The target is a type II toxin-antitoxin system HicB family antitoxin from Anaerolineae.

Target sequence: MTTFDEQYPNIAWWVQEGWIEIGQDEYSQSFIRVLDAGGLVWESQTSHTTVADALAEADAAIEQYADENGL

Starting nanobody, numbered sequentially along the chain: QVQLVESGGGLVRTGGSLRLSCAASGSTFRVASFKWYRQAPGLQREWIATILRGNRTVYASSVEGRFTGSRENEETVYLYLNNLEPEDTAVYYCEVSYEGEPDPYWGQGTQVTVSS

This is the structural model for those sequences.
């Protein structure tokens, strides 16, 4: 019964004005990335077992970014 | 022992407004988040809002645009309920989560009743 926004609230907040990218391409080795209009804010440094693990890591990274920047 | 107290519920007519409060005390850990839930008789508990550290808030689609969460300080949050409808009638619960603790704490709830 837990919705995505309930489970990953920092991502839900972030995507109101930013976005995330999931998946690798020719130009990026990270599996998940956090971005806004200024560019890349954070990217994963490790492989993940599941997409859910990657989302949890990004959610925590957004919280840390917001805390560090007084948001 | 953490204490968490909701208040501000009451009876209001359709289209009315209320402000709910949630105050936490008794922990030495930093607050991670507050969440608001509601439960109408015979229904499952419904998540309605999360108030993250700072002024960041996220809402369930059922209440977005009508309800506004805000933080008074690290230990006290509000939920402003606007344009209330009879379907908003429920007991409203606050939940606090702390950094470093796995389990959240819950209040006993505050009743909101919206008459037609």
């Amino acid at each position: 019964m837990t919705t995505f926004d309930e489970q990953y609230p920092n991502i839900a907040w972030w995507v109101q004005e930013g976005w995330i990218e999931i998946g690798q391409d020719e130009y990026s080795q990270s599996f998940i990335r956090v971005l806004d209009a200024g560019g890349l804010v954070w990217e994963s440094q490790t492989s993940h077992t599941t997409v859910a693990d990657a989302l949890a890591e990004a959610d925590a990274a957004i919280e840390q970014y917001a805390d560090e920047n007084g948001l | 022992q953490v204490q968490l107290v909701e208040s501000g519920g009451g009876l209001v007519r359709t289209g009315g407004s209320l402000r709910l409060s949630c105050a936490a005390s008794g922990s030495t850990f930093r607050v991670a988040s507050f969440k608001w839930y509601r439960q109408a008789p015979g229904l499952q508990r419904e998540w309605i809002a999360t108030i993250l550290r700072g002024n960041r808030t996220v809402y369930a689609s059922s209440v977005e645009g009508r309800f506004t969460g805000s933080r008074e300080n690290e230990e006290t949050v509000y939920l402003y309920l606007n344009n209330l409808e009879p379907e908003d009638t429920a007991v409203y619960y606050c939940e606090v989560s702390y950094e470093g603790e796995p389990d959240p704490y819950w209040g006993q709830g505050t009743q909101v009743t919206v008459s037609s």

All structures and binding effects here are computed predictions that still need testing at the bench.

## Round 1: Lys35, Leu52, Arg53

Problem: The binder's Lys35 grazes target Glu6, its Leu52 rests against target Pro9 and Asn10, and its Arg53 forms a salt bridge with target Glu63. Does Lys35→Val/Leu52→Ile/Arg53→Ser make it bind better?

Solution: No, predicted binding is far worse. No reliable pose emerges, so the blame can't be divided among the swaps. The starting design remains our template, the running best on which each round builds.

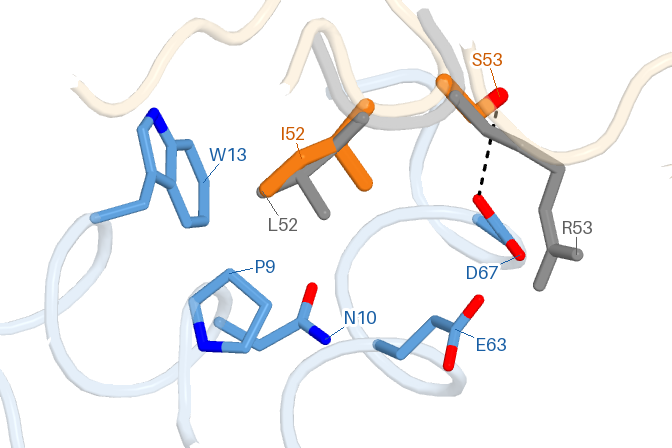
Leu52→Ile/Arg53→Ser, with old side chains gray, new ones orange, and target Pro9, Asn10, Trp13, Glu63 and Asp67 blue. Here and below, any dashes link polar atoms that lie close in one sampled model; the text counts only contacts that most of the models share.

## Round 2: Val31, Ala32

Problem: In the binder's CDR1 loop, Val31 has no lasting contact and Ala32 just brushes target Glu63. Does the Val31→Ile/Ala32→Ser variant lose affinity?

Solution: No, it gains predicted affinity and becomes the template. Both positions touch as little as before, though binder Tyr37 now nestles against target Glu6. The benefit may be indirect, and neither swap can claim it alone.

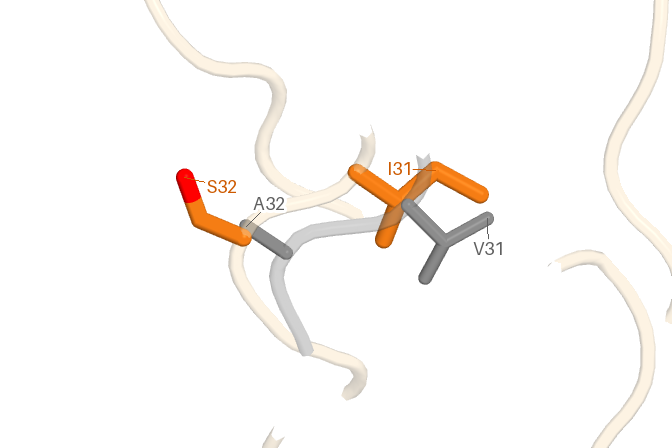
The binder's Val31→Ile/Ala32→Ser swaps.

## Round 3: Arg53, Glu99, Gly100

Problem: Binder Arg53 lies against target Glu63 and forms salt bridges with it and Asp67. In CDR3, Glu99 sits near that same negative Glu63, while Gly100 has no steady partner. Would I regret ordering Arg53→Thr/Glu99→Lys/Gly100→Glu?

Solution: No, modelled binding improves, and all three swaps join the template. Thr53 hydrogen-bonds to target Asp67, Lys99 pairs with both target acids, and Glu100 stays unengaged. Binder Arg30 loses its bridge to Asp67. Turning repulsion into attraction at position 99 plausibly helps, but that swap isn't tested alone.

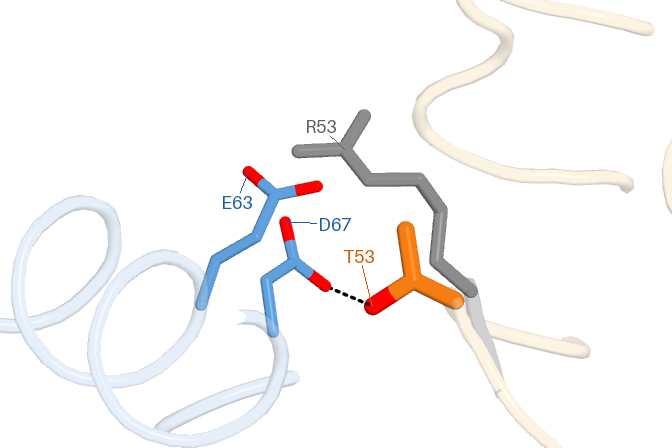
Arg53→Thr beside target Glu63 and Asp67.

## Round 4: Gly54

Problem: Gly54, in the binder's CDR2, skims target Leu71. Is Gly54→Arg likely to make the binder stickier?

Solution: No, it is predicted to be far less sticky, so the template stands. Arg54 makes a salt bridge with target Asp67, but the binder sits differently. The original fit may need glycine's small size or backbone flexibility.

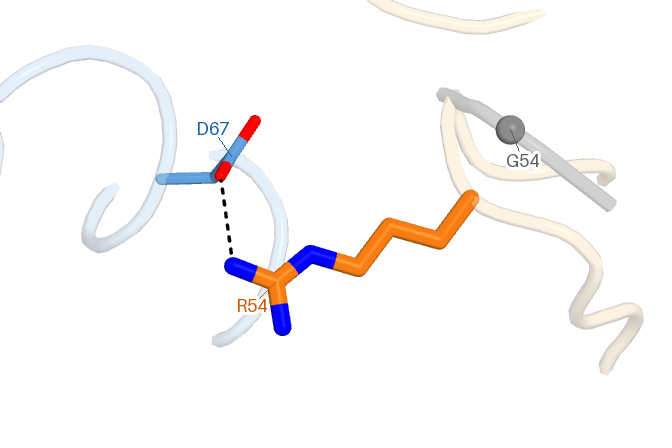
Gly54→Arg with target Asp67, the template superimposed on the variant.

## Round 5: Arg30

Problem: Binder Arg30, in CDR1, now has no stable hold on the target. Before Arg30→Ser goes on the order sheet, does it hurt binding?

Solution: No, it is essentially neutral in the prediction, and the template keeps arginine. Ser30 finds no partner either, suggesting this side chain matters little now. Binder Lys99 loses its bridge to target Glu63 at no evident cost.

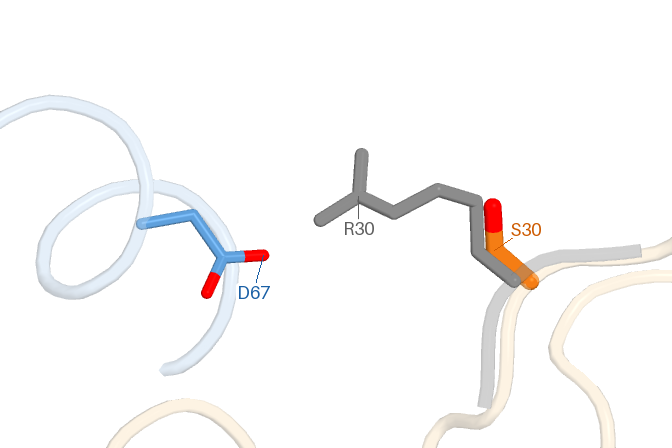
Arg30→Ser with target Asp67.

## Round 6: Arg56

Problem: Binder Arg56, in CDR2, hydrogen-bonds to target Asn10 and leans on target Trp13, Ala66 and Leu71. Does Arg56→Leu improve binding?

Solution: No, computed binding falls sharply, and the swap is dropped. The variant has no convincing pose. Leucine might suit the greasy neighbors, but it probably misses arginine's reach and hydrogen-bonding tip.

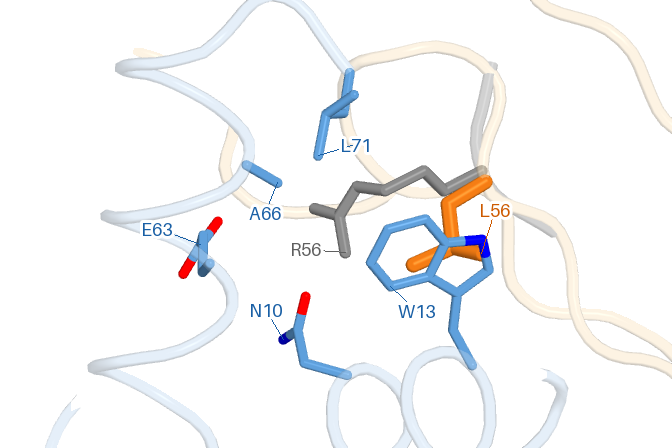
Arg56→Leu overlaid on the template's pose, with target Asn10, Trp13, Ala66 and Leu71.

## Round 7: Lys35, Pro104

Problem: Binder Lys35 now hydrogen-bonds to the backbone of target Glu6, while CDR3's Pro104 makes no consistent contact. Does Lys35→Gly/Pro104→Thr cost affinity?

Solution: Yes, the predicted loss is large, and the template stays. The binder docks differently, with neither new residue engaging the target. The missing hydrogen bond is the natural suspect, although removing proline could also loosen CDR3.

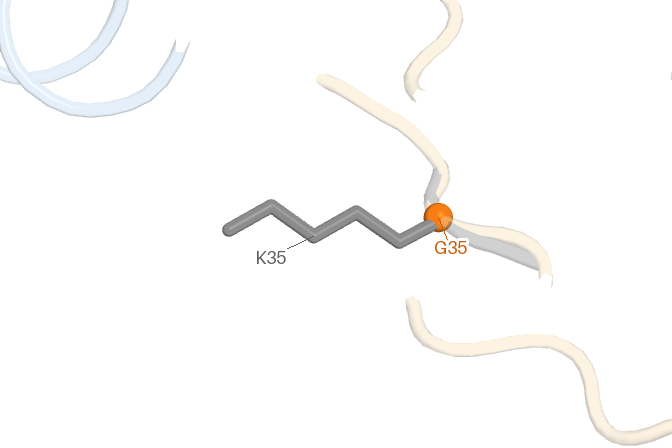
Lys35→Gly, with the template superimposed on the variant.

## Round 8: Leu52, Arg56

Problem: Binder Leu52 covers target Pro9 and Asn10, while binder Arg56 bonds to Asn10 and lies along the target's Trp13 patch. Would I regret ordering Leu52→Met/Arg56→Asn?

Solution: Probably, since modelled binding gets much worse, and neither swap is kept. There is no dependable pose to inspect. Asparagine may be too short to stand in for arginine, but methionine could share the blame.

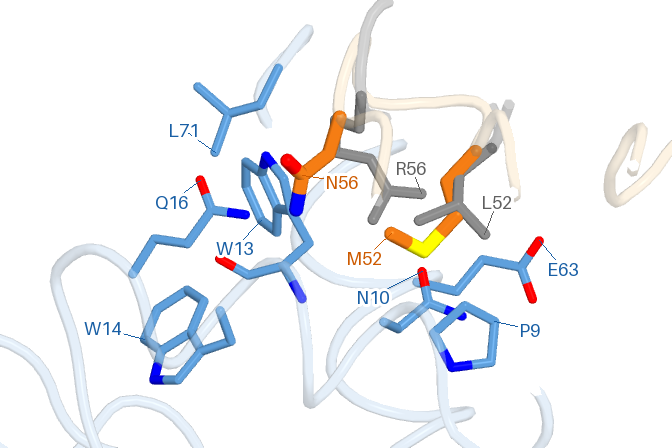
Leu52→Met/Arg56→Asn overlaid on the template's pose, with target Pro9, Asn10, Trp13 and Leu71.

## Round 9: Val58

Problem: Val58, in the binder's CDR2, tucks against target Pro9, Ala12 and Trp13. Is Val58→Asp likely to be stickier?

Solution: No, expected binding is far weaker, so valine stays. The binder can't be placed with confidence. A likely cause is the cost of pulling a charged group out of water and pressing it onto a nonpolar surface.

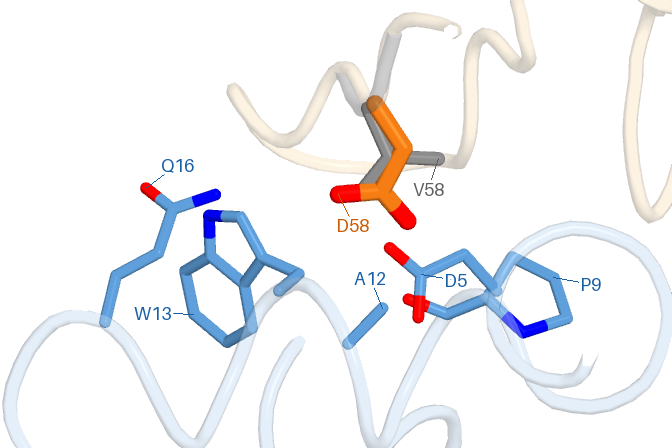
Val58→Asp overlaid on the template's pose, with target Pro9, Ala12 and Trp13.

## Round 10: Arg56

Problem: Binder Arg56 spans target Asn10, Trp13, Ala66 and Leu71. Before I order Arg56→Thr, does it hurt binding?

Solution: Yes, predicted binding suffers badly, and the template is unchanged. No trustworthy pose appears. Threonine can hydrogen-bond, but its short, branched side chain presumably can't cover the same ground.

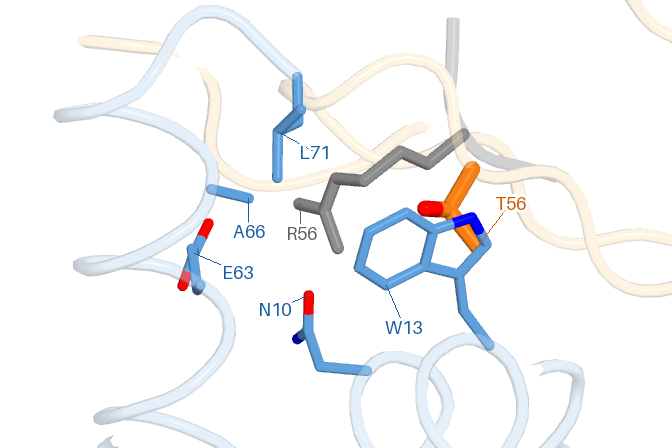
Arg56→Thr overlaid on the template's pose, with target Asn10, Trp13, Ala66 and Leu71.

## Round 11: Lys35

Problem: Binder Lys35 reaches the backbone of target Glu6. Does Lys35→Ala make for better binding?

Solution: No, computed binding is far worse, so lysine stays. Ala35 holds no steady contact, and the pose changes. This lone swap shows that the lysine itself matters to the prediction, probably because its hydrogen bond helps orient the binder.

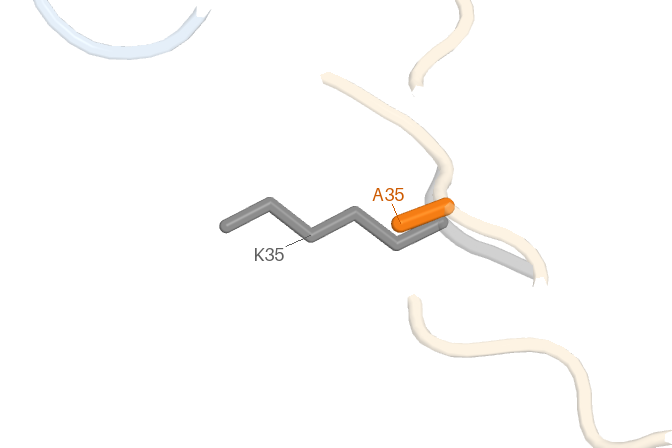
Lys35→Ala, with the template superimposed on the variant.

## Round 12: Thr53

Problem: Binder Thr53 hydrogen-bonds to target Asp67. Does the Thr53→Phe variant lose affinity?

Solution: Yes, predicted affinity drops steeply, and the swap is discarded. Phe53 presses against Asp67 without the hydrogen bond. This acidic spot seems to prefer a polar partner to a bulky hydrophobic ring.

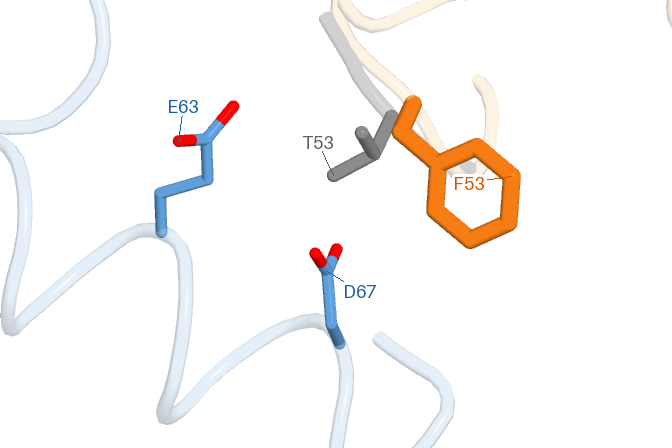
Thr53→Phe beside target Glu63 and Asp67.

## Round 13: Ser32, Leu52

Problem: Binder Ser32 grazes target Glu63, and binder Leu52 sits on target Pro9 and Asn10. Is Ser32→Ala/Leu52→Phe an order I'd regret?

Solution: Probably, as modelled binding is much poorer, and the template holds. The new residues touch the same partners, so the contacts don't explain the drop. Phenylalanine may fit awkwardly, but the variant also undoes part of round 2.

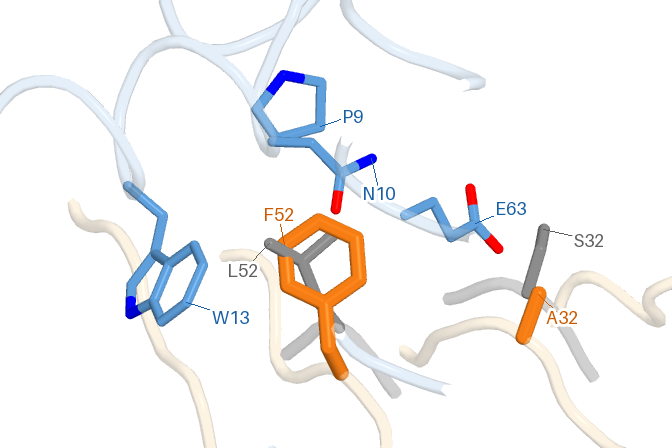
Ser32→Ala/Leu52→Phe with target Pro9, Asn10, Trp13 and Glu63.

## Round 14: Lys35, Arg56

Problem: The binder's Lys35 and Arg56 hydrogen-bond to the target's Glu6 backbone and Asn10, respectively. Could Lys35→Asn/Arg56→Trp make it stickier?

Solution: No, it is predicted to be much less sticky and is set aside. It settles into no clear pose. Both positions have proved sensitive alone, so losing either long, positive side chain could be responsible.

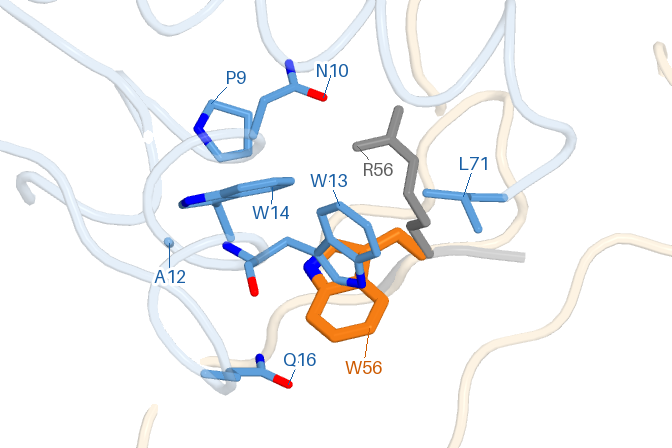
Arg56→Trp overlaid on the template's pose, with target Asn10, Trp13 and Leu71.

## Round 15: Lys35, Leu52, Arg56

Problem: Together, binder Lys35, Leu52 and Arg56 hold target Glu6, Pro9, Asn10 and the Trp13 patch. Before Lys35→Glu/Leu52→Pro/Arg56→Gln gets ordered, does it hurt binding?

Solution: Yes, expected binding suffers greatly, and the template stays. In an altered pose, Glu35 sits near the like-charged target Glu57, Pro52 meets target Gln64, and Gln56 has no steady partner. Removing several anchors at once probably undoes the original fit.

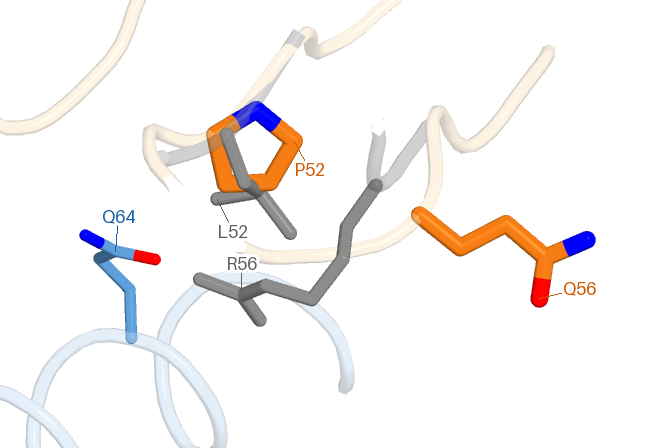
Leu52→Pro/Arg56→Gln with target Gln64, the template superimposed on the variant.

## Round 16: Ser32

Problem: Binder Ser32 makes only glancing contact with target Glu63. Does Ser32→Gly improve binding?

Solution: No, predicted binding stays about the same, and serine is retained. Gly32 brushes Glu63 too, suggesting that the hydroxyl contributes little in this template.

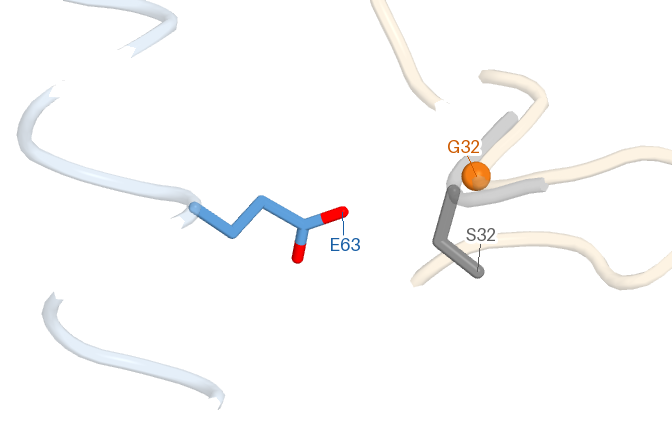
Ser32→Gly beside target Glu63.

## Round 17: Thr50

Problem: Thr50, in the binder's CDR2, rests against target Pro9. Does the Thr50→Ala variant lose affinity?

Solution: No, it gains computed affinity and becomes the template. Ala50 only skims Pro9, while binder Ser32 gains a hydrogen bond to target Glu63. The smaller side chain may let the surfaces settle together more comfortably.

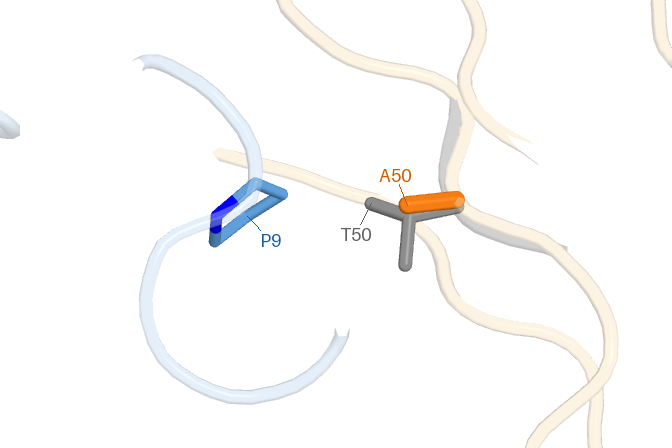
Thr50→Ala beside target Pro9.

## What this target wants

The best design carries Val31→Ile/Ala32→Ser/Thr50→Ala/Arg53→Thr/Glu99→Lys/Gly100→Glu. It is predicted to bind far better than the start, with a confidently modelled interface.

Final sequence: QVQLVESGGGLVRTGGSLRLSCAASGSTFRISSFKWYRQAPGLQREWIAAILTGNRTVYASSVEGRFTGSRENEETVYLYLNNLEPEDTAVYYCEVSYKEEPDPYWGQGTQVTVSS

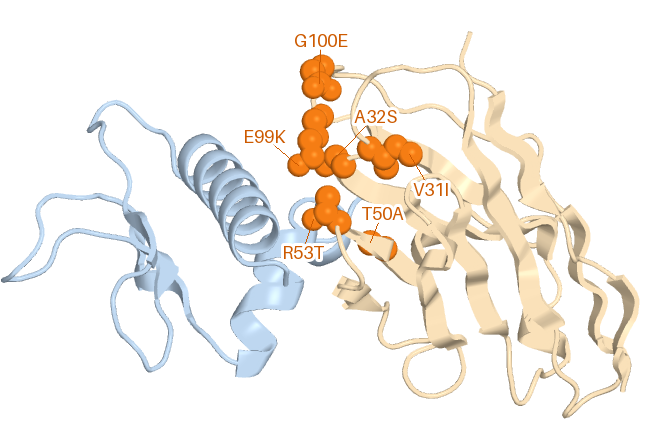
The final complex, with the target pale blue, the binder pale orange, and side chains that differ from the start as orange spheres.

The predictions favor a hydrophobic center, with binder Leu52 and Val58 around target Pro9 and a small alanine at binder position 50. They also favor long, positive hydrogen-bond donors: binder Lys35 for the target's Glu6 backbone, and binder Arg56 for target Asn10 and the Trp13 patch. The framework's Tyr37 and Trp47 cover the target's Asp5 and Glu6 region, though neither is varied here.

Facing the target's acidic Glu63 and Asp67, the favored binder offers polar or positive groups: Ser32, Thr53 and Lys99. The evidence for Lys99, like that for Leu52, comes only from combined swaps.

On the binder, the predictions argue against shortening Lys35, replacing Arg56, or putting an acid at 58, a greasy ring at 53 or a bulky arginine at 54.